Q: What is the target, and where is its binding site?

A: It is a DUF736 domain-containing protein from Pseudomonadota. The site spans several strands and their adjoining loops.

Q: The target sequence is: MAQIGSFTRGDDGSFAGTIKTLTLNIKARFVPMEKEHDKSPDLRALCGPIEIGAGWRKAAKDTGRPYHSVKLDDPSFPAPIYASLIEVDGGYALIWSR

The starting binder, a nanobody numbered sequentially along its chain, is: DVQLVESGGGLVQPGGSLRLSCAASGFTLSDYVTGWFRQAPGKEREFIGAIFGPEGITYYAVSEKGRFTISRDNSKNTLYLQMNSLRPEDTAVYYCAAGSGDFPEFGPSSADYWGQGTLVTVSS

Folding the sequences together gives this model.
């Protein structure tokens, strides 16, 4: 597991921050969405005007710990990036795992 | 063979400090979510906090209020719990654990490996 991003939560429920990997160095936002269905995403992932993914609210089965499951997917990526957005000391971390 | 061994427990006075160690063998701690739990008599096992990732990202249960610190020494493959300002209600058996899943799901039912525990008693 590795932290690939750092985010700050705004009053409107959005998250703003950066995503950094070997090939990415971008400013990103997770913006709340109105759900049309129970399985619809809770967040849109944006880099400027470009939608690069989505997030789904989750609660850990064992502890109830809240987080978002995140999928980042863009034609420029060799494969989708799966990560978790979760509160840690002083903010929110985007955590990738293999 | 995978093994986790806690040490450093004992009797300590209220207000005191204690450092627990968890030595791992058979796997590399930094490849796992690792952390500390405790179980007081007659209570369920309680999550204290975890450390994960090569950088050592730490997460603490809300109830800890900054008295406990988790650290990891990768060269010794050892996990630590520094406990300060101890109170009688901190009396418990303390366990280290490791899980191969993602951090958000780490907890008592999802940990793959457990130590046998070390007793900490806080009393005058």

How are candidates judged?

A: Every structure and outcome here comes from computation, not experiment. Each candidate changes the best design so far and is compared with it.

Q: How does Phe52→Met/Glu55→Gly/Glu105→Asp affect the bound state?

A: It is predicted to be greatly destabilised. Originally, Phe52 rests against target Ile95 and Glu55 grazes target Gln3, while Glu105 hydrogen-bonds to the target's Tyr67 and Lys61 backbone. The candidate has no reliable pose, and blame cannot be divided.

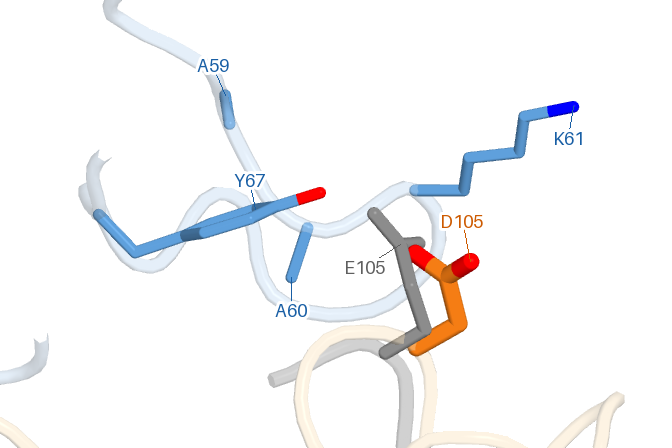
Glu105→Asp near target Ala60, Lys61 and Tyr67, with the old side chain gray, the new one orange and target residues blue. Throughout, dashed lines are the polar contacts of just the one model drawn; a bond that most other predictions lack is treated as absent in the text.

Q: Does Gly53→Phe damage the interface?

A: Yes, predicted binding suffers badly. Gly53, in CDR2, only brushes target Met1. There may be no room for a ring, though the new pose is too uncertain to tell.

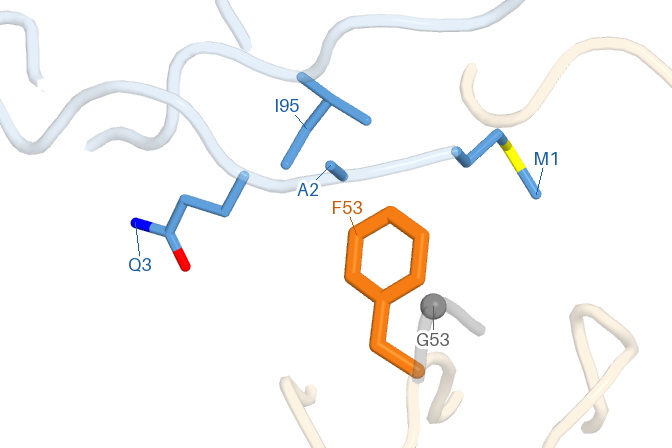
Gly53→Phe near target Met1, Gln3 and Ile95.

Q: Does Glu105→Trp reduce the binder's hold?

A: Yes, the modelled hold is much reduced, with no dependable pose. A bulky indole probably cannot replace the carboxylate that accepts hydrogen bonds from target Lys61 and Tyr67.

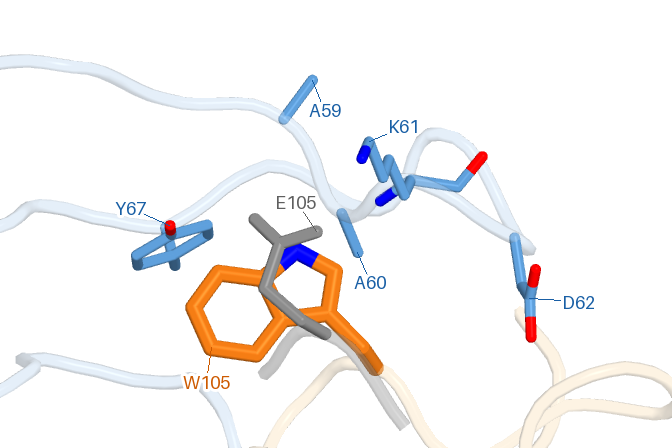
Glu105→Trp near target Lys61, Asp62 and Tyr67.

Q: Is binding better after Asp102→Leu/Glu105→Asp, or not?

A: It is predicted to be far worse. Leucine's side chain cannot make Asp102's hydrogen bond to target Ser97, and aspartate shortens the reach at 105. Either could matter; the new contacts are unresolved.

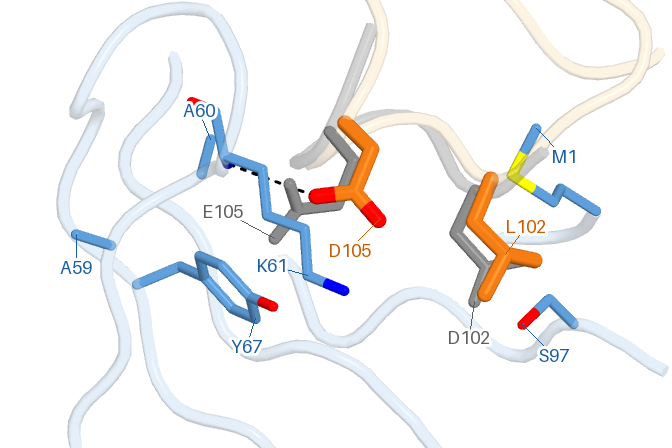
Asp102→Leu/Glu105→Asp near target Lys61, Tyr67 and Ser97.

Q: With Phe52→His/Gly53→Pro, would the complex be more or less stable?

A: Far less stable, by prediction, with no clear placement. Histidine puts a more polar ring beside target Ile95, while proline restricts the CDR2 backbone, so either might spoil the fit.

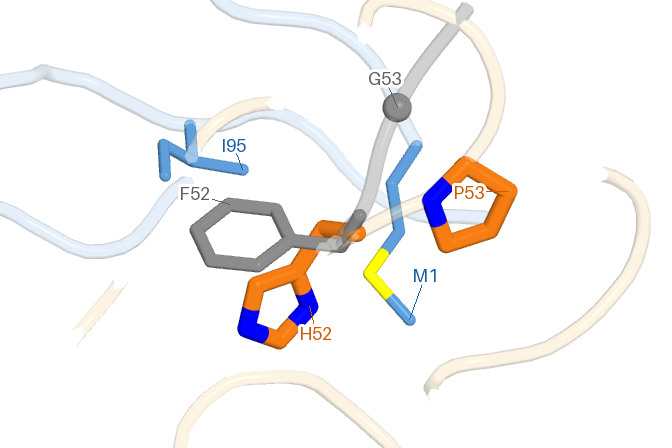
Phe52→His/Gly53→Pro near target Met1 and Ile95.

Q: What does Glu105→Val do to the bound state?

A: It strongly destabilises it in the model, leaving the pose uncertain. Short, nonpolar valine cannot reproduce glutamate's bonds to target Lys61 and Tyr67, which suggests that bulk is not tryptophan's only problem.

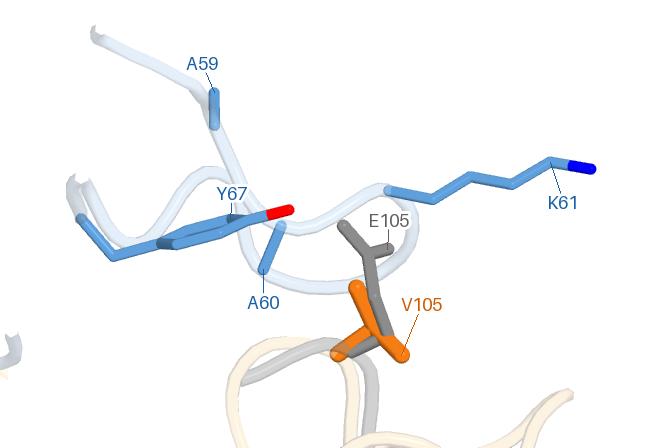
Glu105→Val near target Ala60, Lys61 and Tyr67.

Q: Does Gly101→Glu/Pro104→Leu/Pro108→Glu harm the interface?

A: Yes, binding is expected to suffer. Pro104 normally nestles against target Tyr67, Ser84 and Ile86, Gly101 skims target Met1, and Pro108 lies by target Asp62. Losing two prolines may loosen CDR3, and Glu108 may repel that aspartate, but no trustworthy pose confirms this.

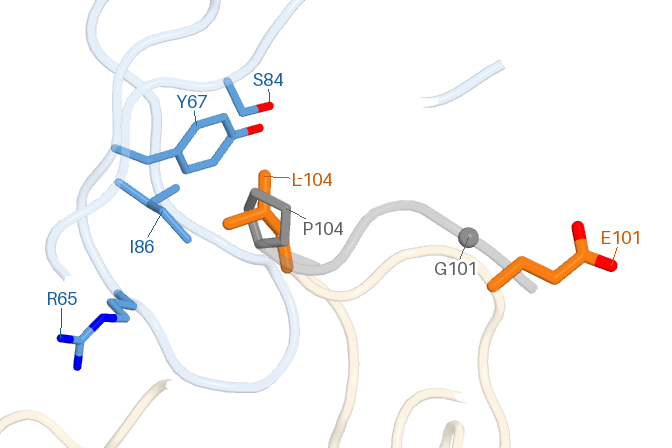
Gly101→Glu/Pro104→Leu with target Arg65, Tyr67, Ser84 and Ile86.

Q: Does Phe52→Met/Pro104→Ala loosen the hold?

A: No, the predicted hold becomes firmer, and both changes carry forward. Flexible Met52 reaches target Met1 as well as Ile95. Ala104 keeps only target Tyr67 among proline's partners. Elsewhere, some hydrogen bonds disappear, but binder Thr58 gains a backbone bond with target Asp89, and binder Phe103 meets target Ile95. The interface seems to resettle, and neither change alone can be credited.

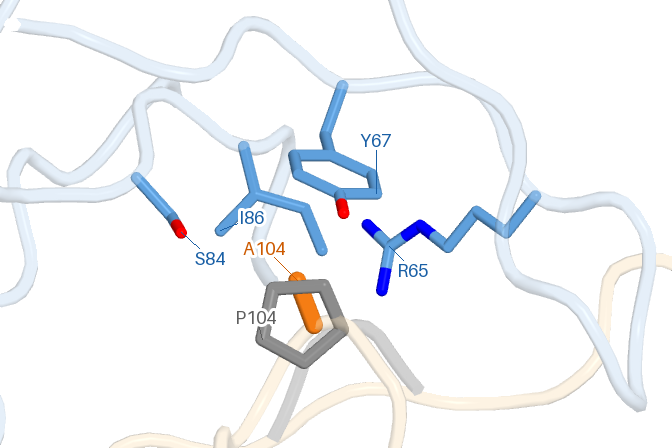
Pro104→Ala near target Arg65, Tyr67, Ser84 and Ile86.

Q: Is binding better after Glu105→Asp alone?

A: No, it is computed to be far worse, without a credible pose. The charge is unchanged, so being one methylene shorter probably keeps aspartate from bridging target Lys61 and Tyr67.

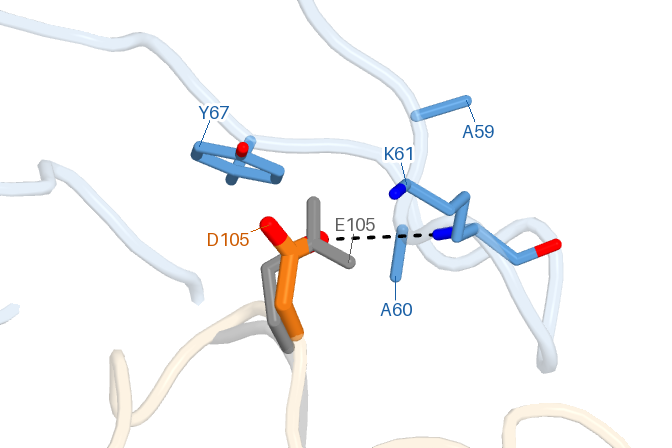
Glu105→Asp near target Ala60, Lys61 and Tyr67.

Q: Would Ile57→Thr/Thr58→Lys/Ser100→Thr make the complex more or less stable?

A: More stable in the prediction, so all three stay. Thr57 hydrogen-bonds to target Gln3, which isoleucine merely leans on, and still touches target Val88. Lys58 keeps the backbone bond and now also lies against target Asp89, whose opposite charge may suit it. Position 100 still hardly reaches target Met1. Their separate contributions are unknown.

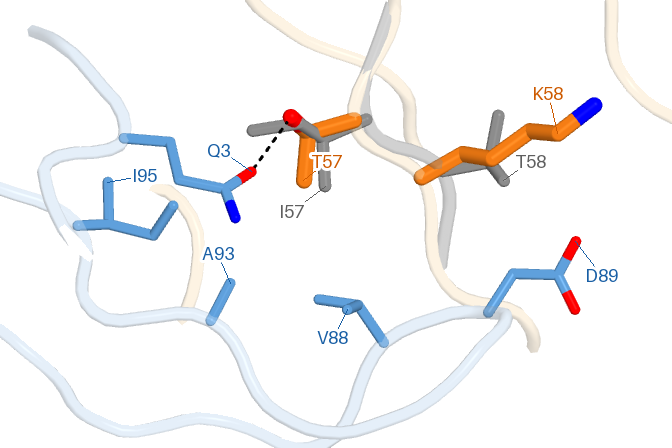
Ile57→Thr/Thr58→Lys near target Gln3, Val88 and Asp89.

Q: How would you characterise the impact of Lys58→Trp/Ala104→Asn?

A: The modelled bound state is greatly destabilised, which the contacts don't readily explain. Trp58 retains lysine's contacts with target Asp89, and Asn104 even adds hydrogen bonds to target Tyr67 and Ser84. The cost might lie in the lost positive charge, or in binder Glu105 no longer packing against that tyrosine.

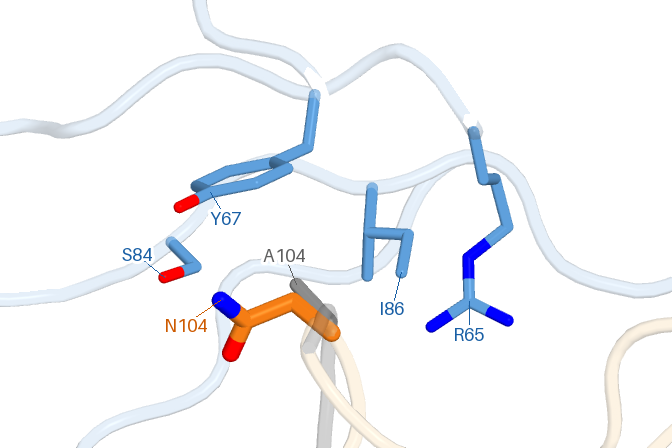
Ala104→Asn near target Tyr67 and Ser84.

Q: Does Val33→Lys/Met52→Thr damage the interface?

A: Yes, predicted binding suffers greatly, and no convincing pose emerges. Both original residues touch target Met1, and Met52 also covers target Ala2 and Ile95. A charge and a short polar side chain probably suit this greasy patch poorly.

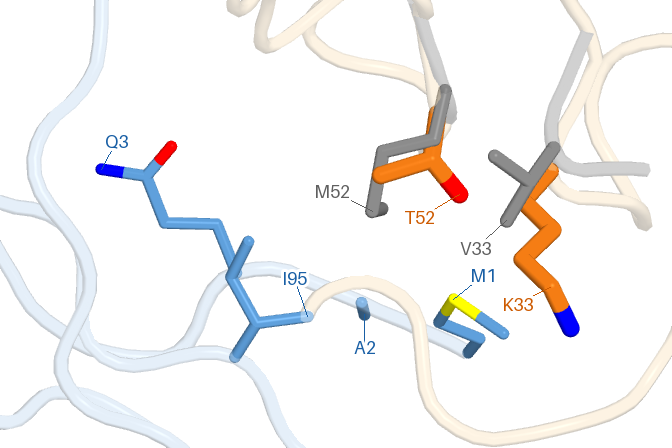
Val33→Lys/Met52→Thr near target Met1, Ala2 and Ile95.

Q: Does Lys58→Asn weaken the hold?

A: Yes, the computed hold drops sharply. The backbone bond to target Asp89 survives, but the packing there goes. Lysine's length and charge may both help, although the earlier threonine manages without them.

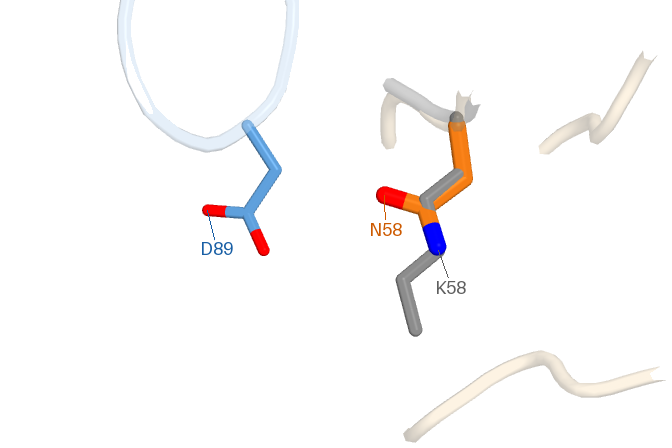
Lys58→Asn near target Asp89.

Q: Is binding better after Tyr59→Gly, or not?

A: Better, the prediction says, and the change is kept. Tyrosine lies against target Arg65, Ile86 and Val88, whereas glycine makes little contact. However, binder Phe47 now meets target Arg65, and binder Phe103 gains a backbone hydrogen bond to that arginine and contact with target Ile86. Removing the ring may let these neighbours settle closer, outweighing the contacts that binder Tyr60 loses.

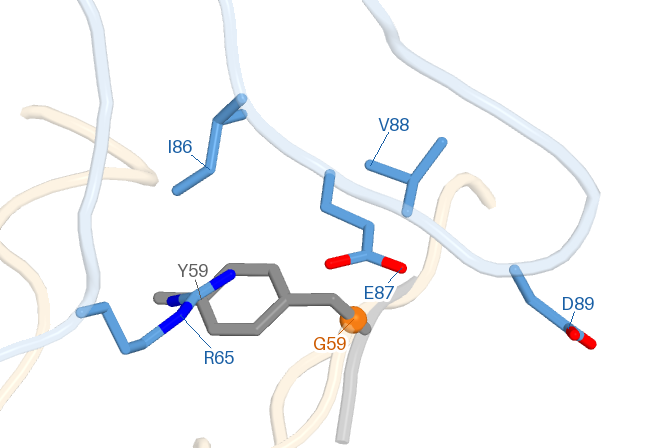
Tyr59→Gly near target Arg65, Ile86 and Val88.

Q: With Ser109→Lys, would the complex be more or less stable?

A: About equally stable in the model, so serine stays. The backbone hydrogen bond to target Asp62 persists, while serine's side-chain bond gives way to lysine packing, apparently an even trade.

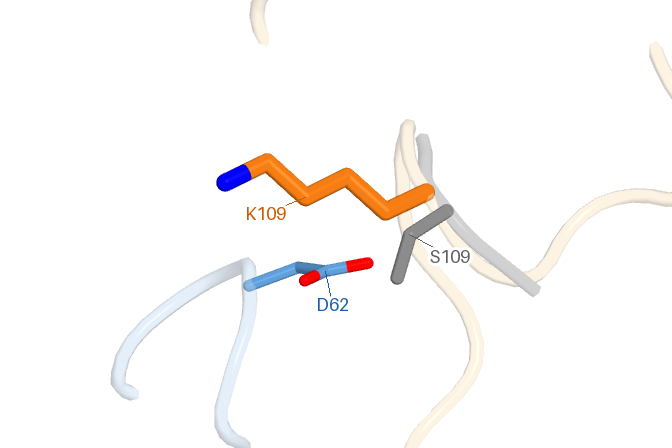
Ser109→Lys near target Asp62.

Q: How does Glu105→Tyr affect the bound state?

A: It is predicted to be severely destabilised. Tyrosine still touches target Ala60 but loses the hydrogen bonds to target Lys61 and Tyr67, again suggesting that those bonds are what matters here.

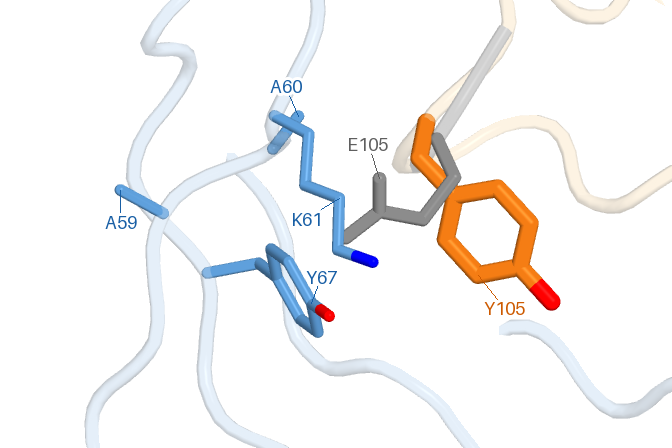
Glu105→Tyr near target Ala60, Lys61 and Tyr67.

Q: Does Val33→Ile/Gly101→Tyr/Ser109→Ile harm the interface?

A: Yes, binding is expected to suffer badly. Larger residues at 33 and 101 might crowd target Met1, and Ile109 lacks the hydroxyl that bonds to target Asp62. Without a reliable pose, the cause stays open.

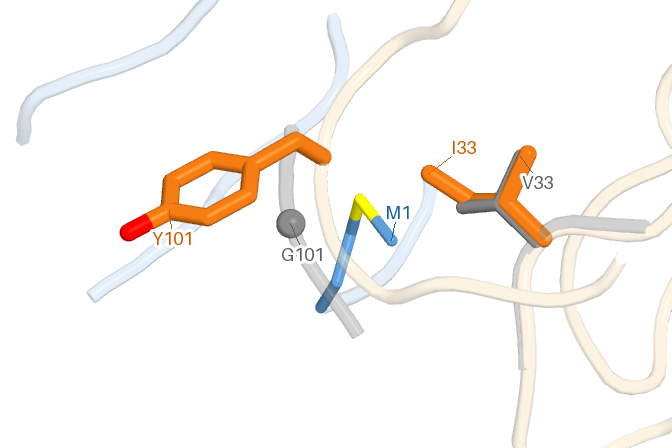
Val33→Ile/Gly101→Tyr near target Met1, overlaid on the earlier design's pose.

Q: Which design is best overall?

A: The one carrying Phe52→Met/Ile57→Thr/Thr58→Lys/Tyr59→Gly/Ser100→Thr/Pro104→Ala. It is predicted to bind far better than the start, with a confidently modelled interface.

Its sequence is: DVQLVESGGGLVQPGGSLRLSCAASGFTLSDYVTGWFRQAPGKEREFIGAIMGPEGTKGYAVSEKGRFTISRDNSKNTLYLQMNSLRPEDTAVYYCAAGTGDFAEFGPSSADYWGQGTLVTVSS

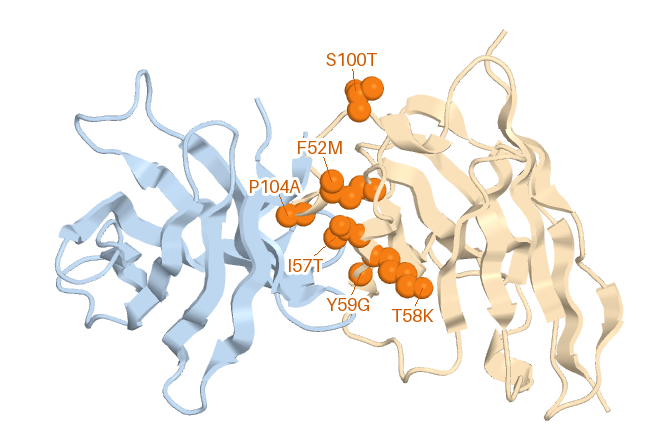
The final complex, with the target pale blue, the binder pale orange and side chains that differ from the start as orange spheres.

Q: What does this target want from a binder?

A: The predictions most clearly favour glutamate at binder position 105, bridging the target's Lys61 backbone and Tyr67. They also favour nonpolar Val33, Met52 and Phe103 over the target's Met1, Ile86 and Ile95, with binder Thr57 bonding to target Gln3 and binder Lys58 against target Asp89. Glycine does better than tyrosine at 59, and alanine suits 104, at least alongside Met52. At 109, serine or lysine serves, each keeping a backbone bond to target Asp62.

They argue against replacing Glu105, even with aspartate, and against phenylalanine at 53 or asparagine at 58. More tentatively, since those changes come in combinations, they discourage polar or charged side chains facing the target's Met1 and Ile95.